Researcher: The target is UPF0235 protein DRP57_06955 from Spirochaetota: MRVSIKVIPAAGSNKINGCKNGELVVKVKAQAEKGKANKELLKYISKLCGIPRSEISIVSGSVSHHKIIEIPDEYKKNIEKLR

The starting nanobody, numbered sequentially along its chain, is: QVQLVESGGGLVQAGDSLRLSCAASGRDSSIFTMAWFRQAPGKEREFVAAIRTIIGKTYYADSVRGRFTISKDNAKNTVNLRMNSLKSEDTAIYYCAAGNTVDDDPLTNPGAYAYWGQGTQVTVSS

Predicted complex (target, then binder):
């Protein structure tokens, strides 16, 4: 399944900041540059939802604050608890 | 903001069971760990148990493993601590805590938790 995310980089800590305009808002402590925020985002979602890191990918928005990630459908209930 | 209120404490005999409840109210979308800590007189607050709320994974201090069970009731938004085979050394004020401890911070660190209850006294007489 695909999940729309707005990433806020360079935050003091990793945090879910609710859902706005159909996007999950995620603060990450990593800077935006060189995929650091992307790596931190995927690590954080993996830990929160119990998704193996290798099973999460960014399918759109690698260099954008607005991203789409792909996850296995079996984790749908866990990802929806973040909203 | 989240408010936590513990209940179910009391005076019991060694070997007895007791069930603590922690009612959570308010909202904070960044809270994904709930825990119980305890503090005996003259001692530091110590970790008892935690639950990761999304995946349901549980964690226990070695001193309570096999005797205590933490669980979450999503419908009532409560976290419970079932305490079996109580010992005099379990005597303490028990605190409910809530935080975002999924990332880097150890579940056992009180500083990792943003919200705390007022505590409920558990006294185990021999």
């Amino acid at each position: 399944m695909r999940v729309s995310i707005k990433v806020i980089p360079a935050a003091g800590s990793n945090k879910i900041n609710g859902c706005k305009n159909g996007e999950l808002v995620v603060k990450v402590k990593a800077q935006a540059e060189k995929g650091k925020a992307n790596k931190e985002l995927l690590k954080y979602i993996s830990k929160l939802c119990g998704i193996p890191r290798s099973e999460i990918s960014i399918v759109s928005g690698s260099v954008s604050h607005h991203k789409i990630i792909e996850i296995p459908d079996e984790y749908k209930k866990n990802i929806e608890k973040l909203r | 903001q989240v408010q936590l209120v513990e209940s179910g404490g009391g005076l019991v005999q060694a070997g007895d069971s007791l069930r603590l409840s922690c009612a959570a109210s308010g909202r904070d979308s960044s809270i994904f760990t709930m825990a119980w800590f305890r503090q005996a007189p003259g001692k530091e607050r110590e970790f008892v148990a935690a639950i990761r709320t999304i995946i349901g994974k549980t964690y226990y201090a070695d001193s309570v493993r096999g005797r205590f069970t933490i669980s979450k009731d999503n419908a009532k938004n409560t976290v419970n601590l079932r305490m079996n085979s109580l010992k005099s050394e379990d005597t303490a004020i028990y605190y409910c805590a809530a935080g975002n401890t999924v990332d880097d911070d150890p579940l056992t660190n009180p500083g990792a938790y943003a919200y705390w209850g007022q505590g409920t006294q558990v006294t185990v007489s021999s």

Modeller: All structures and binding outcomes here are model predictions, and experiments might show something different.

Researcher: The first round puts phenylalanine in place of Ile54 in CDR2 and lysine in place of Asn100 in CDR3. Ile54 lies against the target's Asn78, Lys81 and Leu82, with a backbone hydrogen bond to Lys81. Asn100 hydrogen-bonds to the target's Tyr44 and Asn14 backbone. I claim the variant is a better predicted binder. Do you agree?

Modeller: I disagree; it is predicted to bind far worse, and it has no reliable placement. The ring may crowd its site, or lysine may miss the amide's hydrogen bonds.

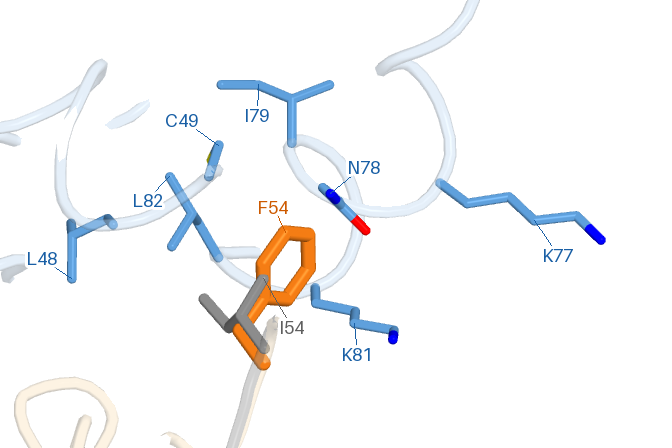
Phe54 is laid onto the parent's pose near target Leu48, Lys81 and Leu82, with old side chains gray, new ones orange and target residues blue. The close-ups each come from a single predicted structure, whose polar contacts are dashed; the description keeps to bonds found in a majority of the models.

Researcher: In CDR3, Asp103 hydrogen-bonds to the target's Asn14. How does serine in its place alter the predicted interaction?

Modeller: It is greatly diminished, leaving the binding geometry uncertain. Serine is shorter and uncharged, so the carboxylate's reach or charge probably matters.

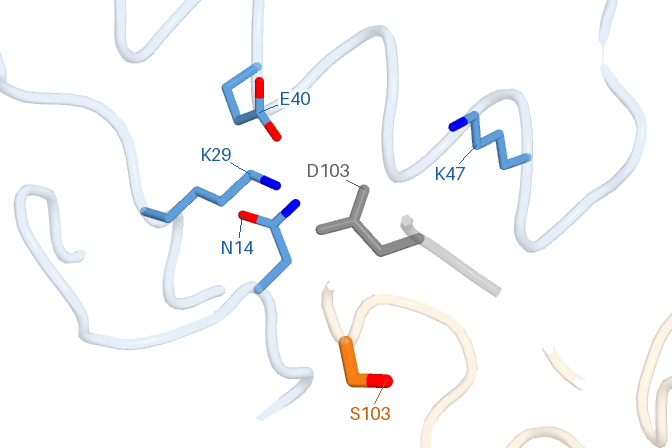
Ser103 is overlaid on the parent's pose near target Asn14, Lys29 and Lys47.

Researcher: In CDR1, take proline in place of Ser29 and asparagine in place of Ser30. Ser29 hydrogen-bonds to the target's Ile16 backbone, and Ser30 rests on its Lys15. How does predicted binding compare?

Modeller: It is predicted to be tighter, so this becomes the parent. Pro29 only grazes Ile16, while Asn30 takes over the hydrogen bond and still meets Lys15. Proline may stiffen the loop while the amide reaches the target's strand, though their effects can't be separated.

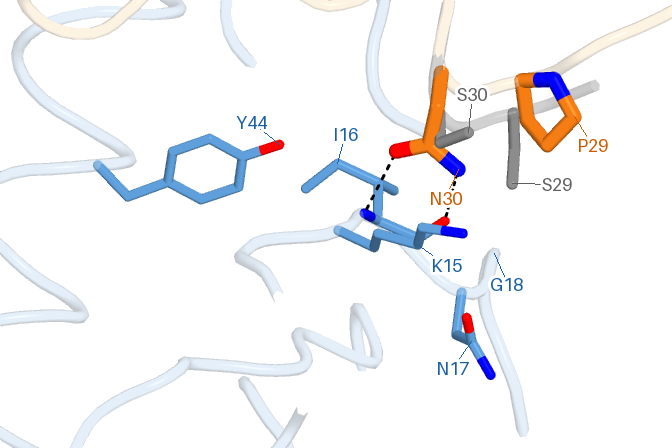
Pro29 and Asn30 are shown beside target Lys15 and Ile16.

Researcher: CDR1's Phe32 nestles against the target's Ile16, Leu48 and Leu82, and Ile54 shares Leu82. Would tyrosine in place of Phe32, with valine in place of Ile54, be a predicted gain or loss?

Modeller: A large predicted loss, with no dependable docking. Tyrosine may push a hydroxyl into a greasy patch, and valine may leave a gap.

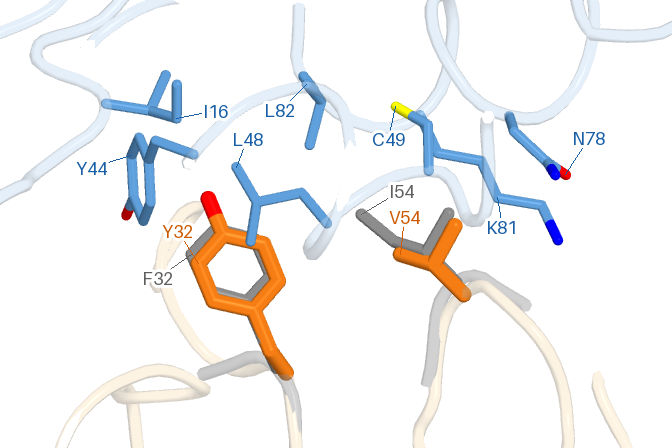
Tyr32 and Val54 are shown with target Ile16, Leu48, Lys81 and Leu82.

Researcher: CDR3's Asp104 starts out salt-bridged to the target's Lys29 but has no stable partner in this parent. Serine in its place gives a better predicted binder: agree or disagree?

Modeller: Disagree; it is expected to bind far worse, and its position is unresolved. The parent's contacts don't explain that. Aspartate might shape the loop or attract nearby target lysines.

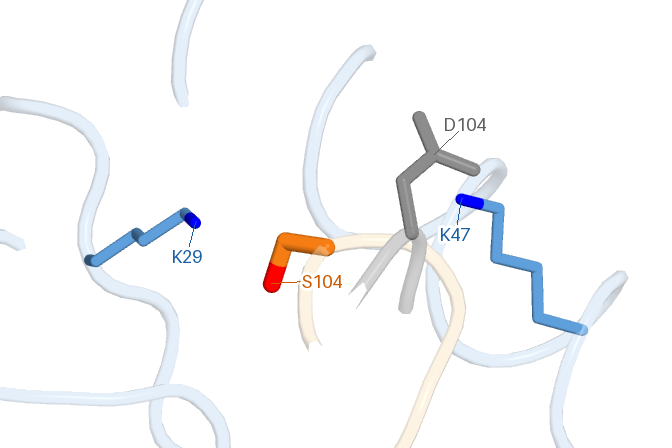
Ser104 is superimposed on the parent's pose near target Lys29 and Lys47.

Researcher: Now try methionine in place of Phe32, on the hydrophobic patch, and tyrosine in place of the unpartnered Asp104. What happens to the modelled interaction?

Modeller: It is sharply diminished, and no convincing complex emerges. Flexible methionine may fill the patch poorly, but the previous round suggests that losing Asp104 could be enough.

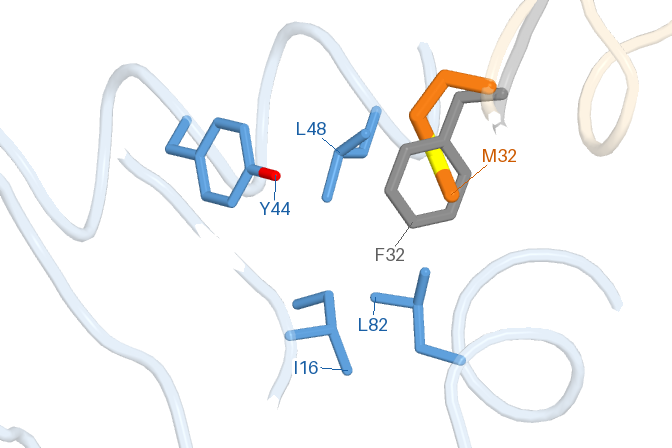
Met32 is placed on the parent's pose among target Ile16, Tyr44, Leu48 and Leu82.

Researcher: Next comes arginine in place of Asn30, which meets the target's Lys15 and bonds to its Ile16 backbone, plus asparagine in place of CDR1's Thr33, which has no lasting contact. How is that expected to bind?

Modeller: Far more weakly than the parent, by prediction, with no clear docking. Arginine may lose the hydrogen bond and repel Lys15, though Asn33 could also contribute.

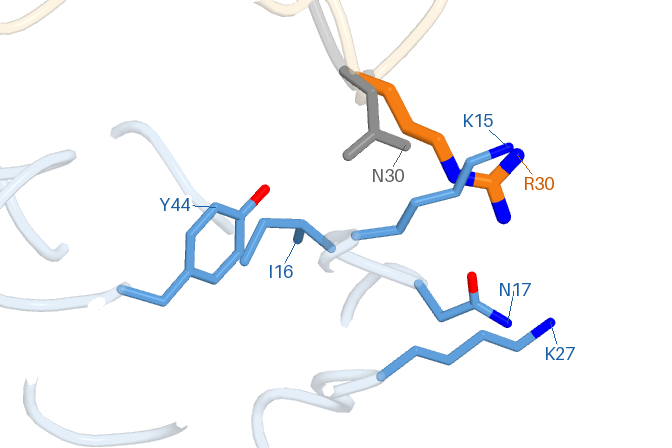
Arg30 is laid onto the parent's pose near target Lys15, Ile16 and Lys27.

Researcher: Pro29 skims the target's Ile16, and CDR2's Ile55 leans on its Cys49. Are tryptophan in place of Pro29 and methionine in place of Ile55 a predicted gain or loss?

Modeller: A heavy predicted loss, and the arrangement is uncertain. Tryptophan's bulk may disturb CDR1, or methionine may sit less snugly than branched isoleucine.

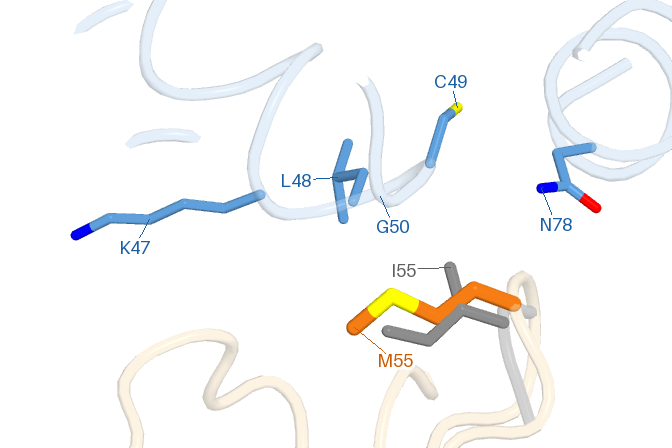
Met55 is shown near target Leu48, Cys49 and Gly50.

Researcher: Thr33 makes no steady contact. I claim alanine in its place improves predicted binding. Do you agree?

Modeller: I agree; it is predicted to bind better and becomes the parent. Ala33 has no steady contact either, but Ile54 now reaches the target's Leu48, while Asn100 loses its bond to the Asn14 backbone. The smaller side chain may let the loops settle differently.

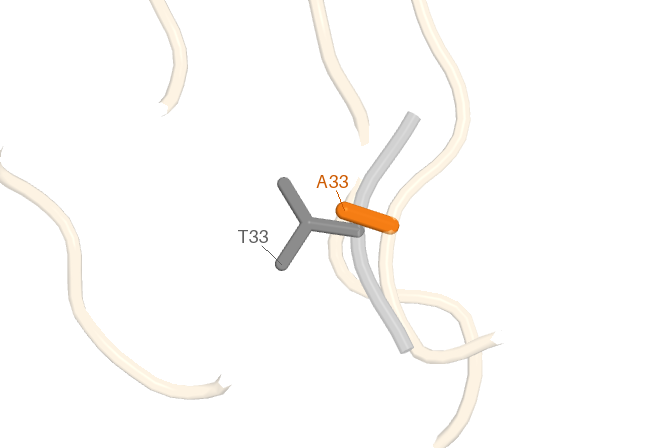
Ala33 is shown with no target residue close enough to draw.

Researcher: CDR3's Val102 sits against the target's Tyr44, Lys47 and Leu48. How does isoleucine in its place change the predicted interaction?

Modeller: It is diminished. Ile102 touches the same residues, so the contacts give no clear reason. Perhaps valine already fills the space on this helix.

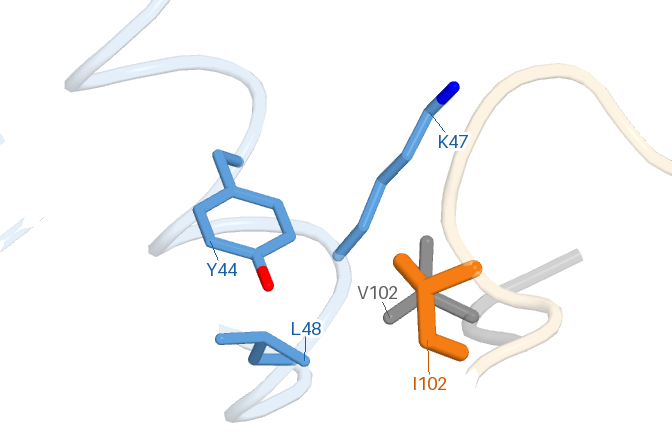
Ile102 is shown against target Tyr44, Lys47 and Leu48.

Researcher: In CDR2, Arg52 brushes the target's Lys47 and Ile55 rests on its Cys49. With lysine in place of Arg52 and glutamine in place of Ile55, how does modelled binding compare?

Modeller: It is weaker than the parent's in the prediction. Lys52 holds no steady contact, while Gln55 stays on Cys49. Lysine lacks arginine's reach, and a polar amide may suit cysteine less well; either could matter.

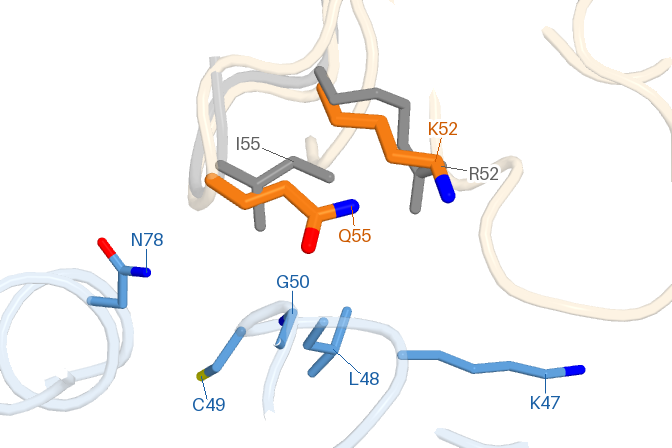
Lys52 and Gln55 are shown near target Lys47, Leu48 and Cys49.

Researcher: Ile54 now touches the target's Leu48, Cys49, Asn78, Lys81 and Leu82, with Ile55 alongside on Cys49. Would glutamate in place of Ile54 and proline in place of Ile55 be an expected gain or loss?

Modeller: A large expected loss, without a trustworthy fit. Burying a charge among leucines is probably costly, and proline may bend the backbone that bonds to Lys81.

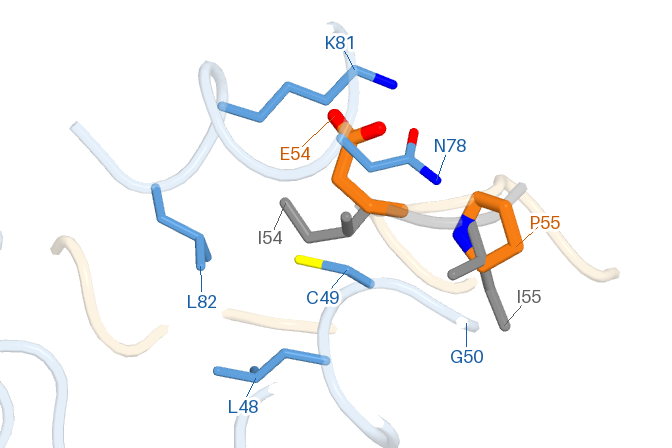
Glu54 and Pro55 are overlaid on the parent's pose near target Cys49, Lys81 and Leu82.

Researcher: Phe32 and Ile54 both cover the target's Leu48 and Leu82. Serine in place of each makes a better predicted binder: agree or disagree?

Modeller: Disagree; predicted binding is far worse, with no settled orientation. Small polar side chains probably leave that hydrophobic surface uncovered.

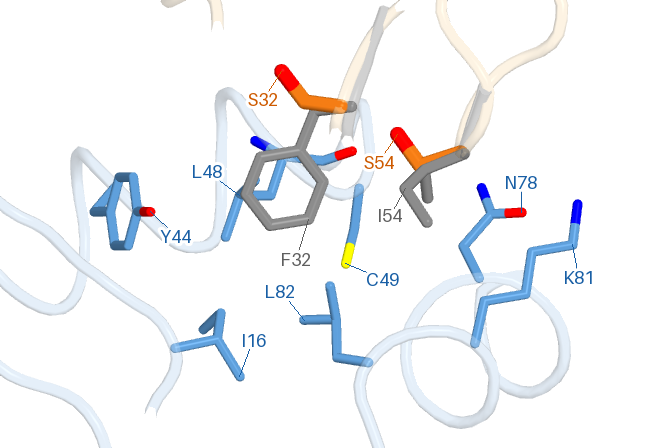
Ser32 and Ser54 are set on the parent's pose near target Ile16, Leu48 and Leu82.

Researcher: In CDR3, neither Pro106 nor Thr108 keeps contact with the target. What do leucine in place of Pro106 and serine in place of Thr108 do to the computed interaction?

Modeller: The computed interaction is enhanced, and both swaps carry forward. Neither new residue touches the target steadily, so contacts don't explain it. A change in the loop's shape or flexibility is possible.

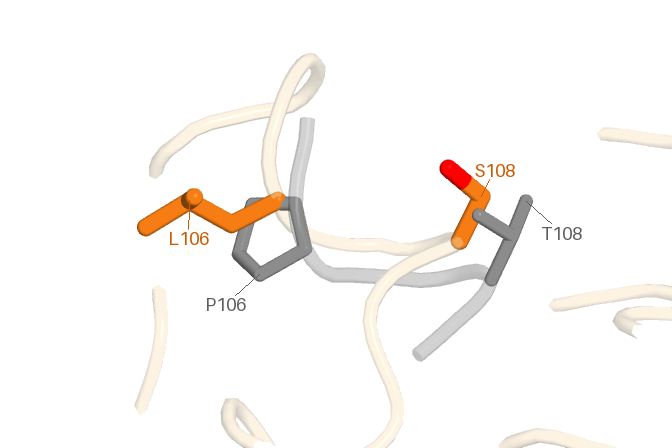
Leu106 and Ser108 are shown with no target residue near enough to draw.

Researcher: Consider leucine in place of Phe32 and proline in place of Ile54, where both old residues meet the target's leucines. How is this predicted to bind?

Modeller: Far more weakly than the parent, with no credible docking predicted. Both replacements are nonpolar, which suggests that side-chain shape or backbone geometry matters too.

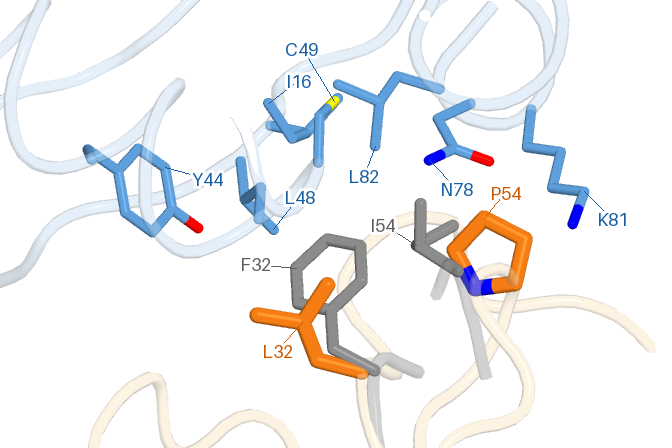
Leu32 and Pro54 are laid onto the parent's pose near target Ile16, Leu48, Lys81 and Leu82.

Researcher: Phe32 touches the target's Ile16, Leu48 and Leu82, and Arg52 now hydrogen-bonds to its Lys47 backbone. Is tyrosine in place of each a predicted gain or loss?

Modeller: A large predicted loss. Tyr32 keeps only Leu48, and Tyr52 has no stable contact. Asn30 also stops nestling against Ile16, and Ile54 slips off Leu48 and Cys49. The hydroxyl at 32 may displace the loops, or the missing arginine bond may loosen them.

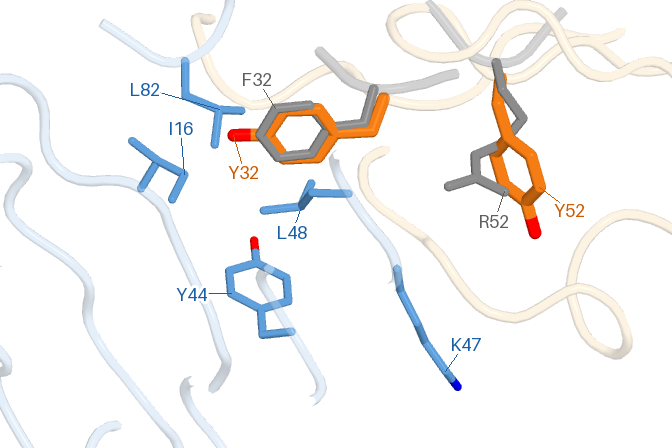
Tyr32 and Tyr52 are shown with target Ile16, Lys47, Leu48 and Leu82.

Researcher: Which design comes out best overall?

Modeller: The one carrying Pro29, Asn30, Ala33, Leu106 and Ser108. It is predicted to bind far better than the start, with a confidently modelled interface: QVQLVESGGGLVQAGDSLRLSCAASGRDPNIFAMAWFRQAPGKEREFVAAIRTIIGKTYYADSVRGRFTISKDNAKNTVNLRMNSLKSEDTAIYYCAAGNTVDDDLLSNPGAYAYWGQGTQVTVSS

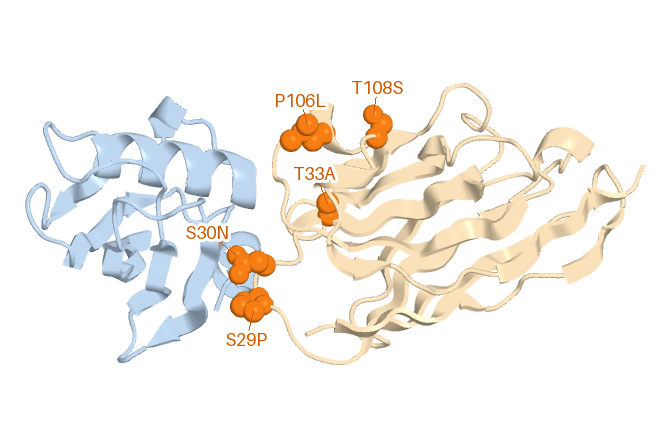
The final complex shows the target pale blue, the binder pale orange and the side chains changed from the start as orange spheres.

Researcher: What does this target want from a binder?

Modeller: The predictions favor close hydrophobic cover over the target's Ile16, Leu48, Cys49 and Leu82. The binder supplies phenylalanine at 32 and isoleucines at 54 and 55, with Ile54 also bonding through its backbone to the target's Lys81. Every variant replacing them fares worse in prediction, though always with a second swap. Compact valine is preferred to isoleucine at binder position 102, against the target's Tyr44, Lys47 and Leu48.

Around that core, the predictions favor polar anchors: the binder's Asn30 bonds to the target's Ile16 backbone, Arg52 bonds to its Lys47 backbone, and Asp103 ends up salt-bridged to Lys47. Keep Asp104 too, since serine at either 103 or 104 is enough for a large predicted loss.

Avoid stripping those acids, adding polar groups to the core or resizing its side chains. The predictions instead favor changes at the edge or outside the interface, such as Pro29 with Asn30, alanine at 33, and Leu106 with Ser108.